Fitting a minibinder to a NifU family protein

A surface that mixes oily side chains with charged ones poses two problems for a binder: covering the nonpolar atoms, and finding partners for any polar groups that lose their water in the process. The site considered here, on a NifU family protein from Cohaesibacter, was such a surface, formed from helix, loop and strand. No binding measurements were involved, and every structure and outcome was computed.

The target sequence, possibly a single domain of the protein: MTKHSEVVKDPDPQGRVATIEAVIETFRPMLQADRGDMELVEVDGKKVFVSMKGACVGCQLASVTLSRVQDKIVEALGDFVQVLPASQLKRKPPVMLSVDALAKE

The starting binder, a helical protein of 74 residues: SSSFPAEYANYLLNPEWWISFMERMAERRMNLEKLAKQMLEMFEENVREQGPPEEYEEALEELKERMEEIIEAA

This is the structural model for those sequences.
């Protein structure tokens, strides 16, 4: 019987991601009481991308909530970060072929 | 048309938001000079990515002056 081995960790040598997740967890009970939720999606340098679910998605109150979460993350990290909705992730689009760029050269 | 990143980035152009945020960080005894420097770097990066707002130069100078005033008052 082999032992259950399970060590797969993202490199987070300063514990920034873990700290950000802990702050987000403090907001989740309040959001879940209103049938919403929030999850950390990605940390990219000074930008913290979160997803929001439920009734608060897409309204201007979502921006206020993100600002409050941002304040608490900055307090916990000691560094300024900008918290953004995950819909703003600037991944390369699946359109590898702009119509003009690749159609005629 | 307006996009969400442009609206969110405008918080850094708003002197009242800057003052309120920095005062909250001062109450937590945060390193205000470090935070202000990081916020100015983010402001410049956002302007580069999203294009200069009509009031960029005036906003930048006001933010630098407010930063120094808040740091000295803390």
């Amino acid at each position: 019987m082999t032992k259950h081995s399970e060590v797969v960790k993202d490199p987070d040598p300063q514990g920034r991601v873990a700290t950000i997740e802990a702050v987000i967890e403090t907001f989740r009970p309040m959001l879940q009481a209103d049938r919403g939720d929030m999850e950390l999606v990605e940390v990219d340098g000074k930008k913290v991308f979160v997803s929001m679910k439920g009734a608060c998605v897409g309204c201007q109150l979502a921006s206020v909530t993100l600002s409050r979460v941002q304040d608490k993350i900055v307090e916990a990290l000691g560094d300024f970060v900008q918290v953004l909705p995950a819909s703003q992730l600037k991944r390369k689009p699946p359109v590898m072929l702009s119509v003009d760029a690749l159609a005629k050269e | 048309s307006s996009s969400f990143p442009a609206e969110y980035a405008n918080y850094l152009l708003n002197p009242e938001w800057w003052i309120s945020f920095m005062e909250r960080m001062a109450e937590r005894r945060m390193n205000l000079e470090k935070l202000a420097k990081q916020m100015l770097e983010m402001f410049e990066e956002n302007v580069r990515e999203q294009g200069p707002p009509e009031e960029y130069e005036e906003a930048l100078e006001e933010l630098k002056e407010r930063m120094e005033e808040i740091i000295e008052a803390a």

The binder's first helix lay against target Leu66 and Pro85, its second faced Asp71, Val74 and Glu75, and its third covered Asp79 and Phe80. A script chose the substitutions. Each mutant was built on and compared with the reference, meaning the best design up to that point.

The first mutant changed binder Ser2 to Asn, Pro5 to Tyr and Met42 to Asn. Only Met42, in the third helix, had steady partners, resting against target Lys46, Lys47, Phe80 and Gln82. The set was predicted to boost binding and became the reference. In a shifted pose, Asn42 hydrogen bonded to Gln82, Tyr5 met target Pro85 and Ser87, and binder Trp18 reached target Gln70. Either the added ring or the new hydrogen bond could have helped.

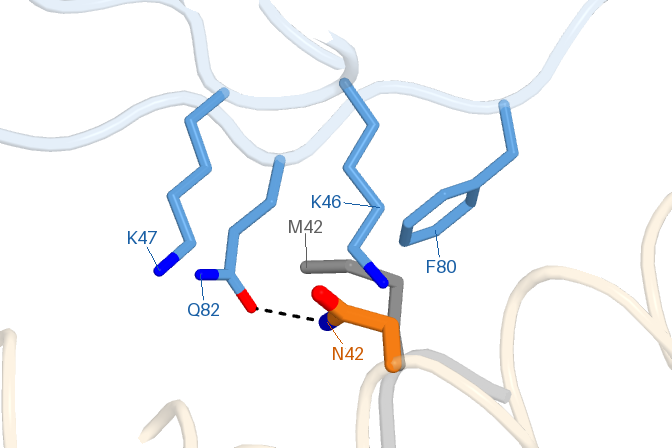
Binder Met42 to Asn, with the old side chain in gray, the new one in orange, and target Lys46, Lys47, Phe80 and Gln82 in blue. Dashes in these pictures mark polar contacts in a single prediction; the text counts only contacts that most of the models share.

Arg24 to Trp altered a second-helix residue that formed a salt bridge with target Asp71 and a hydrogen bond with Ser67. The modelled interaction got much weaker, and the binder could not be placed reliably. Tryptophan is rigid and uncharged, so it probably could not replace arginine's flexible reach to the acid.

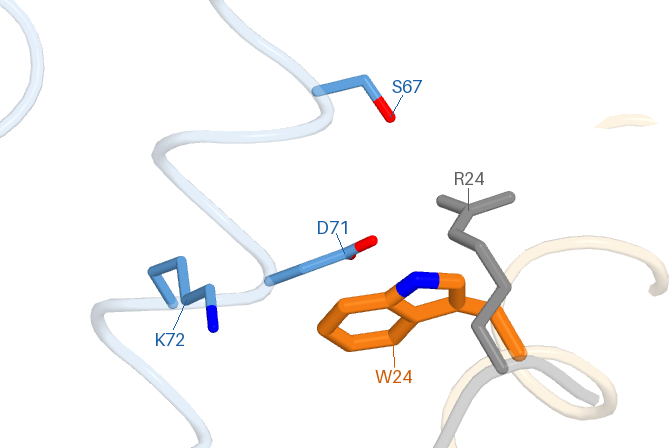
Arg24 to Trp, overlaid on the reference pose, with target Ser67, Asp71 and Lys72.

Phe4 to Leu, Tyr8 to Met and Phe21 to His came together. Binder Phe4 and Tyr8 both touched target Ser63 and Leu66, Tyr8 also hydrogen bonded to the backbone of target Val83, and Phe21 covered target Val74 and Phe80. Predicted binding fell sharply, leaving no dependable pose. Replacing three large rings may have removed too much fitted surface, though their shares could not be separated.

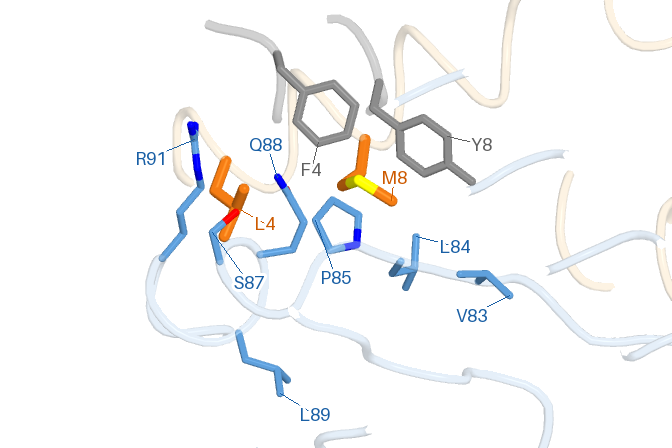
Phe4 to Leu and Tyr8 to Met, overlaid on the reference pose near target Val83, Leu84 and Pro85.

The next mutant combined Ala6 to Met, Asn46 to Leu and Glu49 to Ile. Ala6 had no regular partner, while on the third helix Asn46 hydrogen bonded to target Gln82 and Glu49 paired with target Lys47. These substitutions were predicted to diminish binding greatly. The binder's position became uncertain, plausibly because hydrocarbon side chains could supply neither polar interaction.

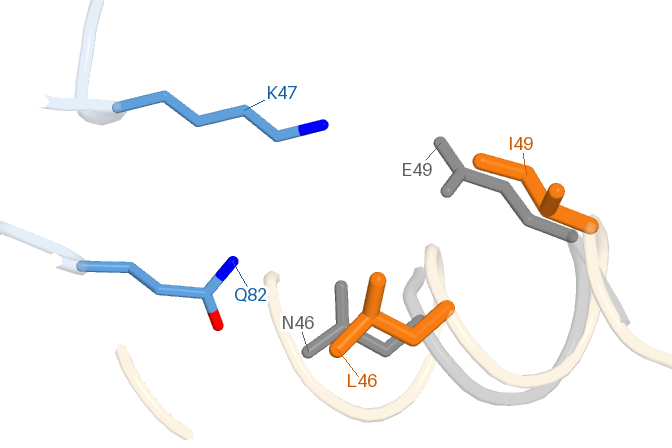
Glu49 to Ile and Asn46 to Leu, overlaid on the reference pose beside target Lys47 and Gln82.

Ser1 to Leu and Glu7 to Leu were tried with Met30 to Asn. Ser1 and Glu7 only grazed target Gly58 and Gln60, respectively, whereas Met30, in a binder loop, leaned on target Val74 and Glu75. A far weaker modelled interaction resulted, with no trustworthy arrangement of the chains. Loss of methionine's nonpolar reach was one possible cause, but the leucines could also have contributed.

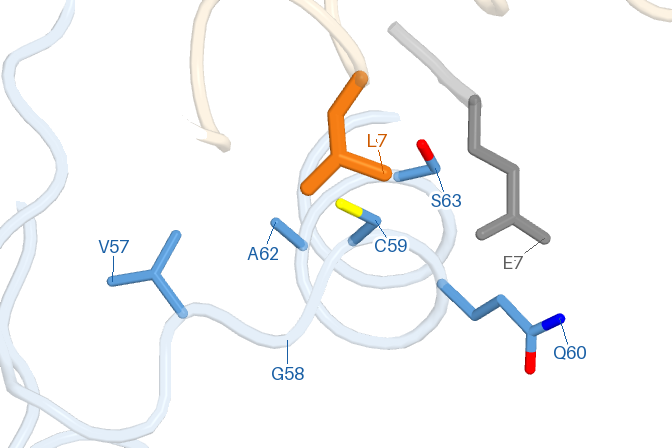
Glu7 to Leu, with target Gly58, Cys59, Gln60 and Ser63.

Another mutant carried Tyr5 to Phe, Pro52 to Leu and Met67 to Leu. Tyr5 lay on target Pro85 and Ser87; Pro52, in a loop, and Met67, in the fourth helix, made no lasting target contact. Binding was predicted to drop steeply, and no clear pose emerged. The earlier contacts did not explain this, since phenylalanine retains the ring. The lost hydroxyl or a disturbed binder fold might have mattered.

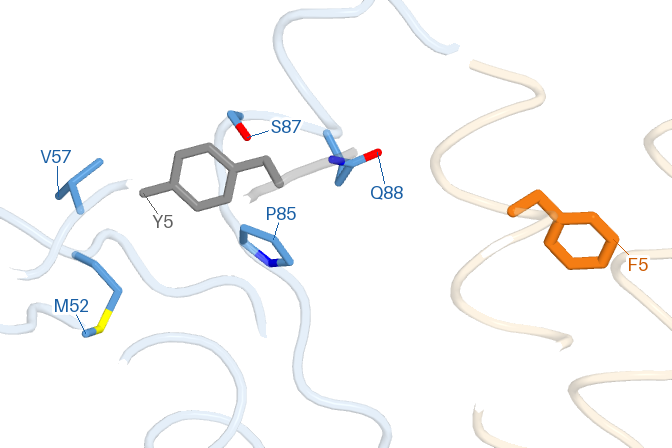
Tyr5 to Phe, overlaid on the reference pose near target Pro85, Ser87 and Gln88.

Arg24 to His revisited the binder's link to target Ser67 and Asp71. The modelled interaction got far weaker, without a settled placement. Histidine is shorter than arginine and mostly neutral. Taken with the tryptophan result, this suggested that the position needed length and positive charge.

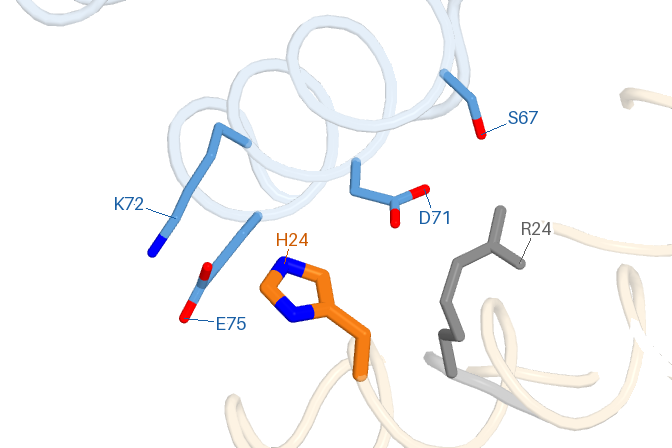
Arg24 to His, overlaid on the reference pose, with target Ser67, Asp71, Lys72 and Glu75.

Phe4 to Tyr, Glu7 to Asn and Met30 to Phe followed. Phe4 had touched target Gly58, Ala62, Ser63 and Leu66, Glu7 had brushed Gln60, and Met30 had rested on Val74 and Glu75. The combination was predicted to diminish binding severely, and its contacts could not be assigned. Both mutants altering Glu7 and Met30 had now fared poorly, hinting that at least one of those residues mattered.

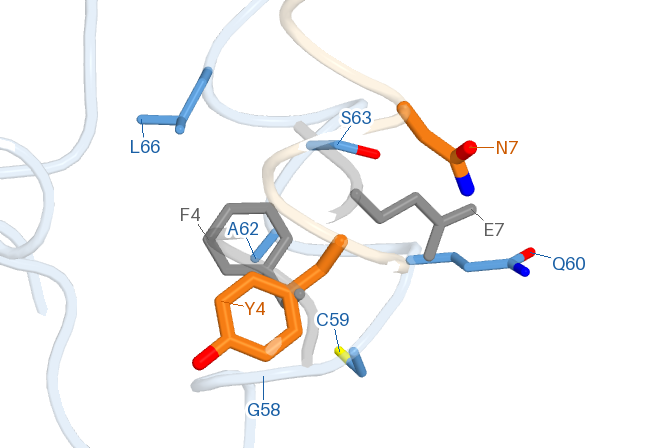
Phe4 to Tyr and Glu7 to Asn, with target Gly58, Gln60, Ala62, Ser63 and Leu66.

Phe4 to Tyr was then combined with Ile19 to Val and Phe43 to Tyr. Of these binder residues, only Phe4 regularly touched the target, between Gly58 and Leu66. The modelled interaction got stronger, and all three substitutions were carried forward. The pose moved, leaving Tyr4 against target Ala62 and letting binder Asn42 and Asn46 hydrogen bond to target Lys47. Tyrosine was evidently acceptable at position 4, although the gain might have come from the other substitutions adjusting how the helices sat.

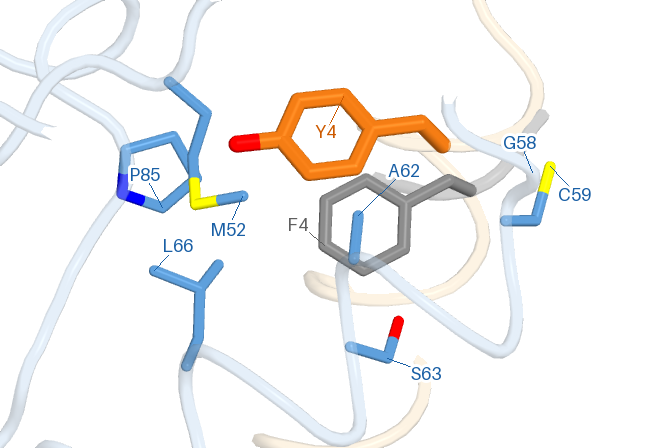
Phe4 to Tyr, with target Gly58, Ala62, Ser63, Leu66 and Pro85.

Gln38 to Glu changed a third-helix residue that hydrogen bonded to target Asp79 and to the backbone of Phe80, while also lying against Phe80. Predicted binding was essentially unchanged, so the reference kept glutamine. Glu38 preserved both Phe80 interactions but put a negative charge beside Asp79, and binder Asn42 lost its packing against target Lys46. The surviving backbone bond may have mattered more than the bond to the acid.

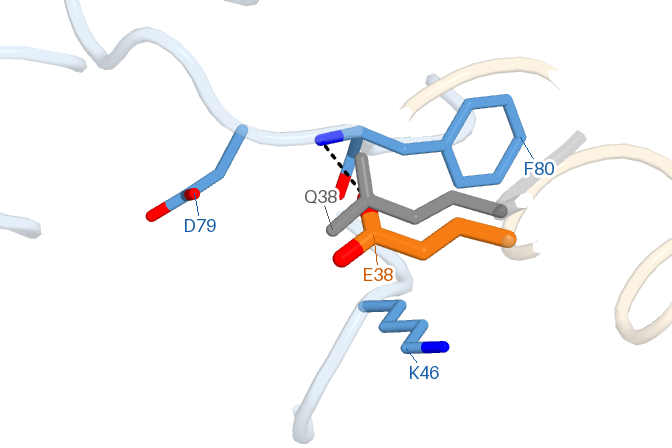
Gln38 to Glu, with target Lys46, Asp79 and Phe80.

Glu7 to Ala, Tyr8 to Pro and Asn42 to Met made up the next mutant. Glu7 skimmed target Cys59, Gln60 and Ser63. Tyr8 spanned target Ser63, Leu66 and Val83 through Pro85, and Asn42 hydrogen bonded to target Lys47 and Gln82. The modelled interaction got weaker. Ala7 and Pro8 had no steady partners, and Met42 offered packing without hydrogen bonds. In the shifted pose, binder Tyr11 took over the bond to the Val83 backbone, perhaps cushioning the exchange of Tyr8 for proline, which tends to disrupt helices.

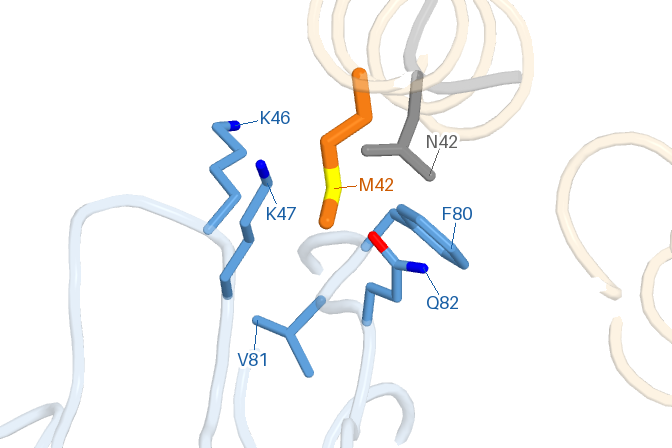
Asn42 to Met, with target Lys46, Lys47, Phe80 and Gln82.

Asn46 to Tyr, on its own, replaced a binder amide that hydrogen bonded to target Lys47 and Gln82. It was predicted to diminish binding greatly and gave no reliable pose. Together with the earlier mutant containing leucine here, it suggested that a compact polar side chain suited these strand residues.

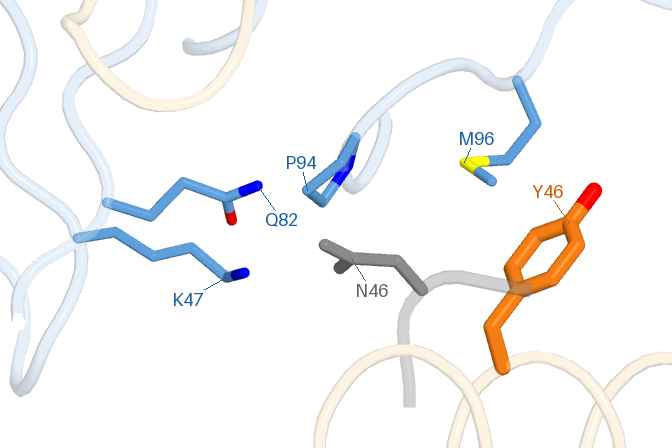
Asn46 to Tyr, overlaid on the reference pose near target Lys47 and Gln82.

Asn10 to Gly removed a first-helix side chain that had no consistent contact with the target. The substitution was predicted to boost binding and entered the reference. Gly10 made no steady contact either, and binder Asn42 lost its hydrogen bond to target Lys47, so the contacts left the gain unexplained.

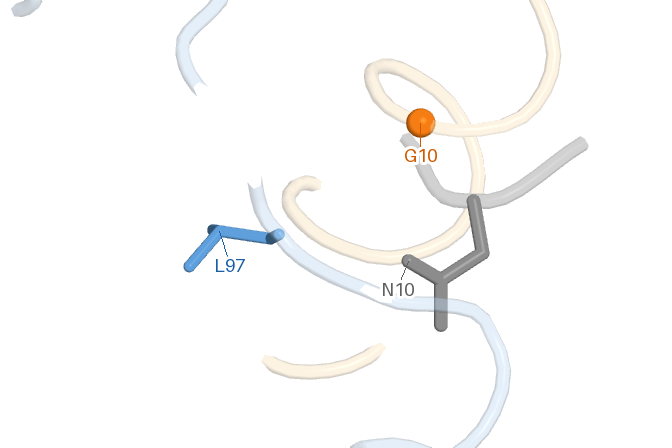
Asn10 to Gly, with target Leu97.

Leu32 to Val, Gln38 to Glu and Gln50 to Leu all fell in the third helix, and only Gln38 engaged the target, at Asp79 and Phe80. The modelled interaction strengthened, making this mutant the reference. Glu38 again held Phe80 despite the nearby acid, while Val32 and Leu50 found no stable target partners. Since Glu38 alone had made little difference earlier, the other two may have helped indirectly.

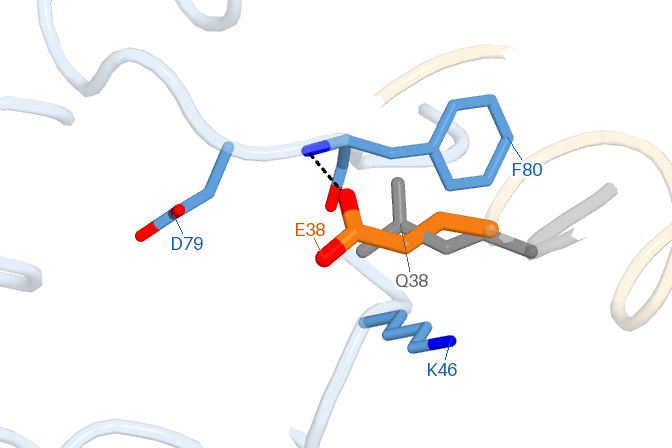
Gln38 to Glu beside target Lys46, Asp79 and Phe80.

Trp18 to Thr changed a second-helix residue lying against target Gln70 and Phe80. A large loss of binding was predicted. Thr18 no longer reached the target steadily, and the binder shifted, costing Tyr8 its contacts with target Ser63, Leu66 and the Val83 backbone. New contacts, including binder Tyr4 with target Arg91, did not compensate. The broad tryptophan ring probably both filled space and held the binder in register.

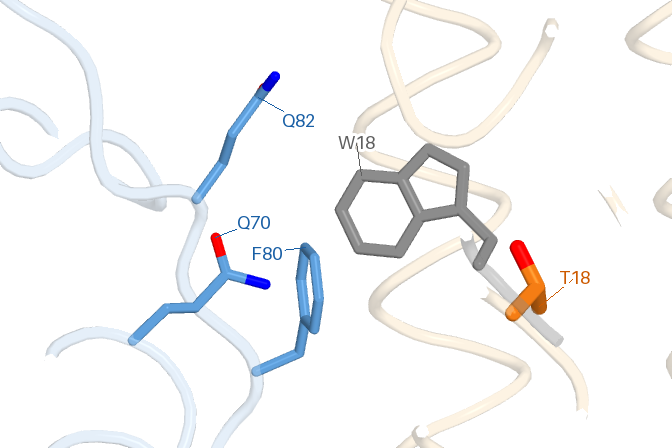
Trp18 to Thr, with target Gln70, Phe80 and Gln82.

Arg28 to Gln altered a second-helix residue that lay along target Glu75 and formed a salt bridge with it. The modelled interaction stayed about as strong, and arginine was retained. Gln28 still touched Glu75, and binder Leu12 picked up target Leu84. This charge pair seemed dispensable, perhaps because water competes well for surface charges.

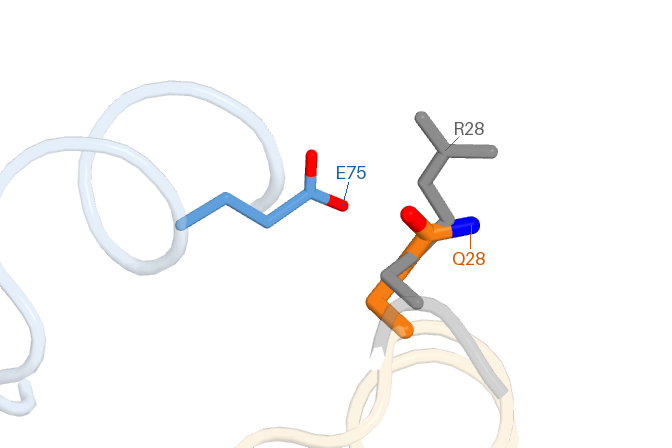
Arg28 to Gln, with target Glu75.

Tyr4 to Glu, Tyr11 to Lys and Leu35 to Arg were made together. Tyr4 by then touched target Val57 and Gly58, Tyr11 met Ser63, and Leu35 sat against Val74, Asp79 and Phe80. The modelled interaction got much weaker, with no credible pose. Burying charges where rings and a hydrocarbon had packed was probably costly, though no single substitution could be blamed.

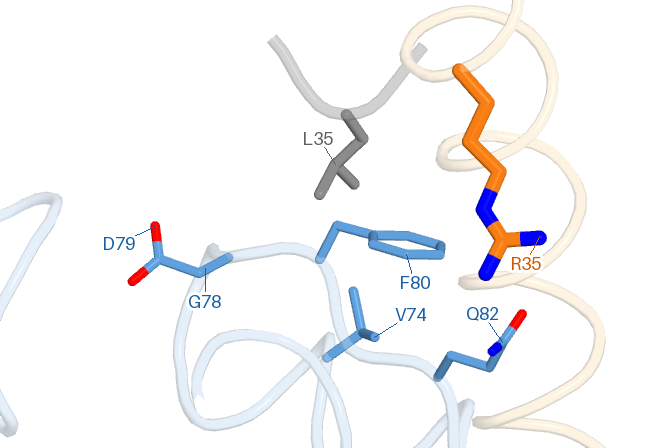
Leu35 to Arg, overlaid on the reference pose near target Val74, Asp79 and Phe80.

The best design overall was the mutant that introduced Val32, Glu38 and Leu50. It also inherited Asn2, Tyr4, Tyr5, Gly10, Val19, Asn42 and Tyr43. Its interface was modelled with confidence, and it was predicted to bind far better than the starting binder.

Its sequence: SNSYYAEYAGYLLNPEWWVSFMERMAERRMNVEKLAKEMLENYEENVRELGPPEEYEEALEELKERMEEIIEAA

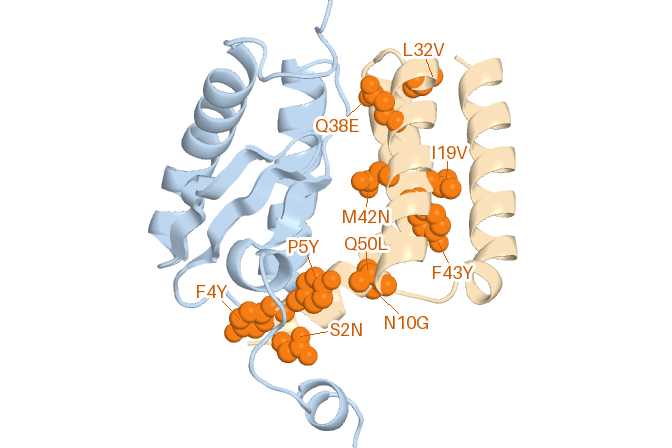
The final complex, with the target in pale blue, the binder in pale orange and side chains differing from the start as orange spheres.

Taken together, the predictions favored a nonpolar cover over target Val74 and Phe80, supplied by binder Trp18, Phe21, Met25, Leu35 and Met39. The evidence was most direct for the large ring at position 18. Along the first helix they favored aromatic residues at positions 4, 5, 8 and 11, with Tyr8 also bonding to the target Val83 backbone, although these positions were only changed in combinations.

Around that cover, the predictions favored arginine at binder position 24 opposite target Asp71, and small amides at positions 42 and 46 opposite target Gln82. Position 28 accepted arginine or glutamine, and position 38 glutamine or glutamate. They argued against rings at positions 24 and 46 and a small residue at 18. Less directly, they also disfavored replacing Glu7 and Met30 together, or putting charges at the packing positions 4, 11 and 35.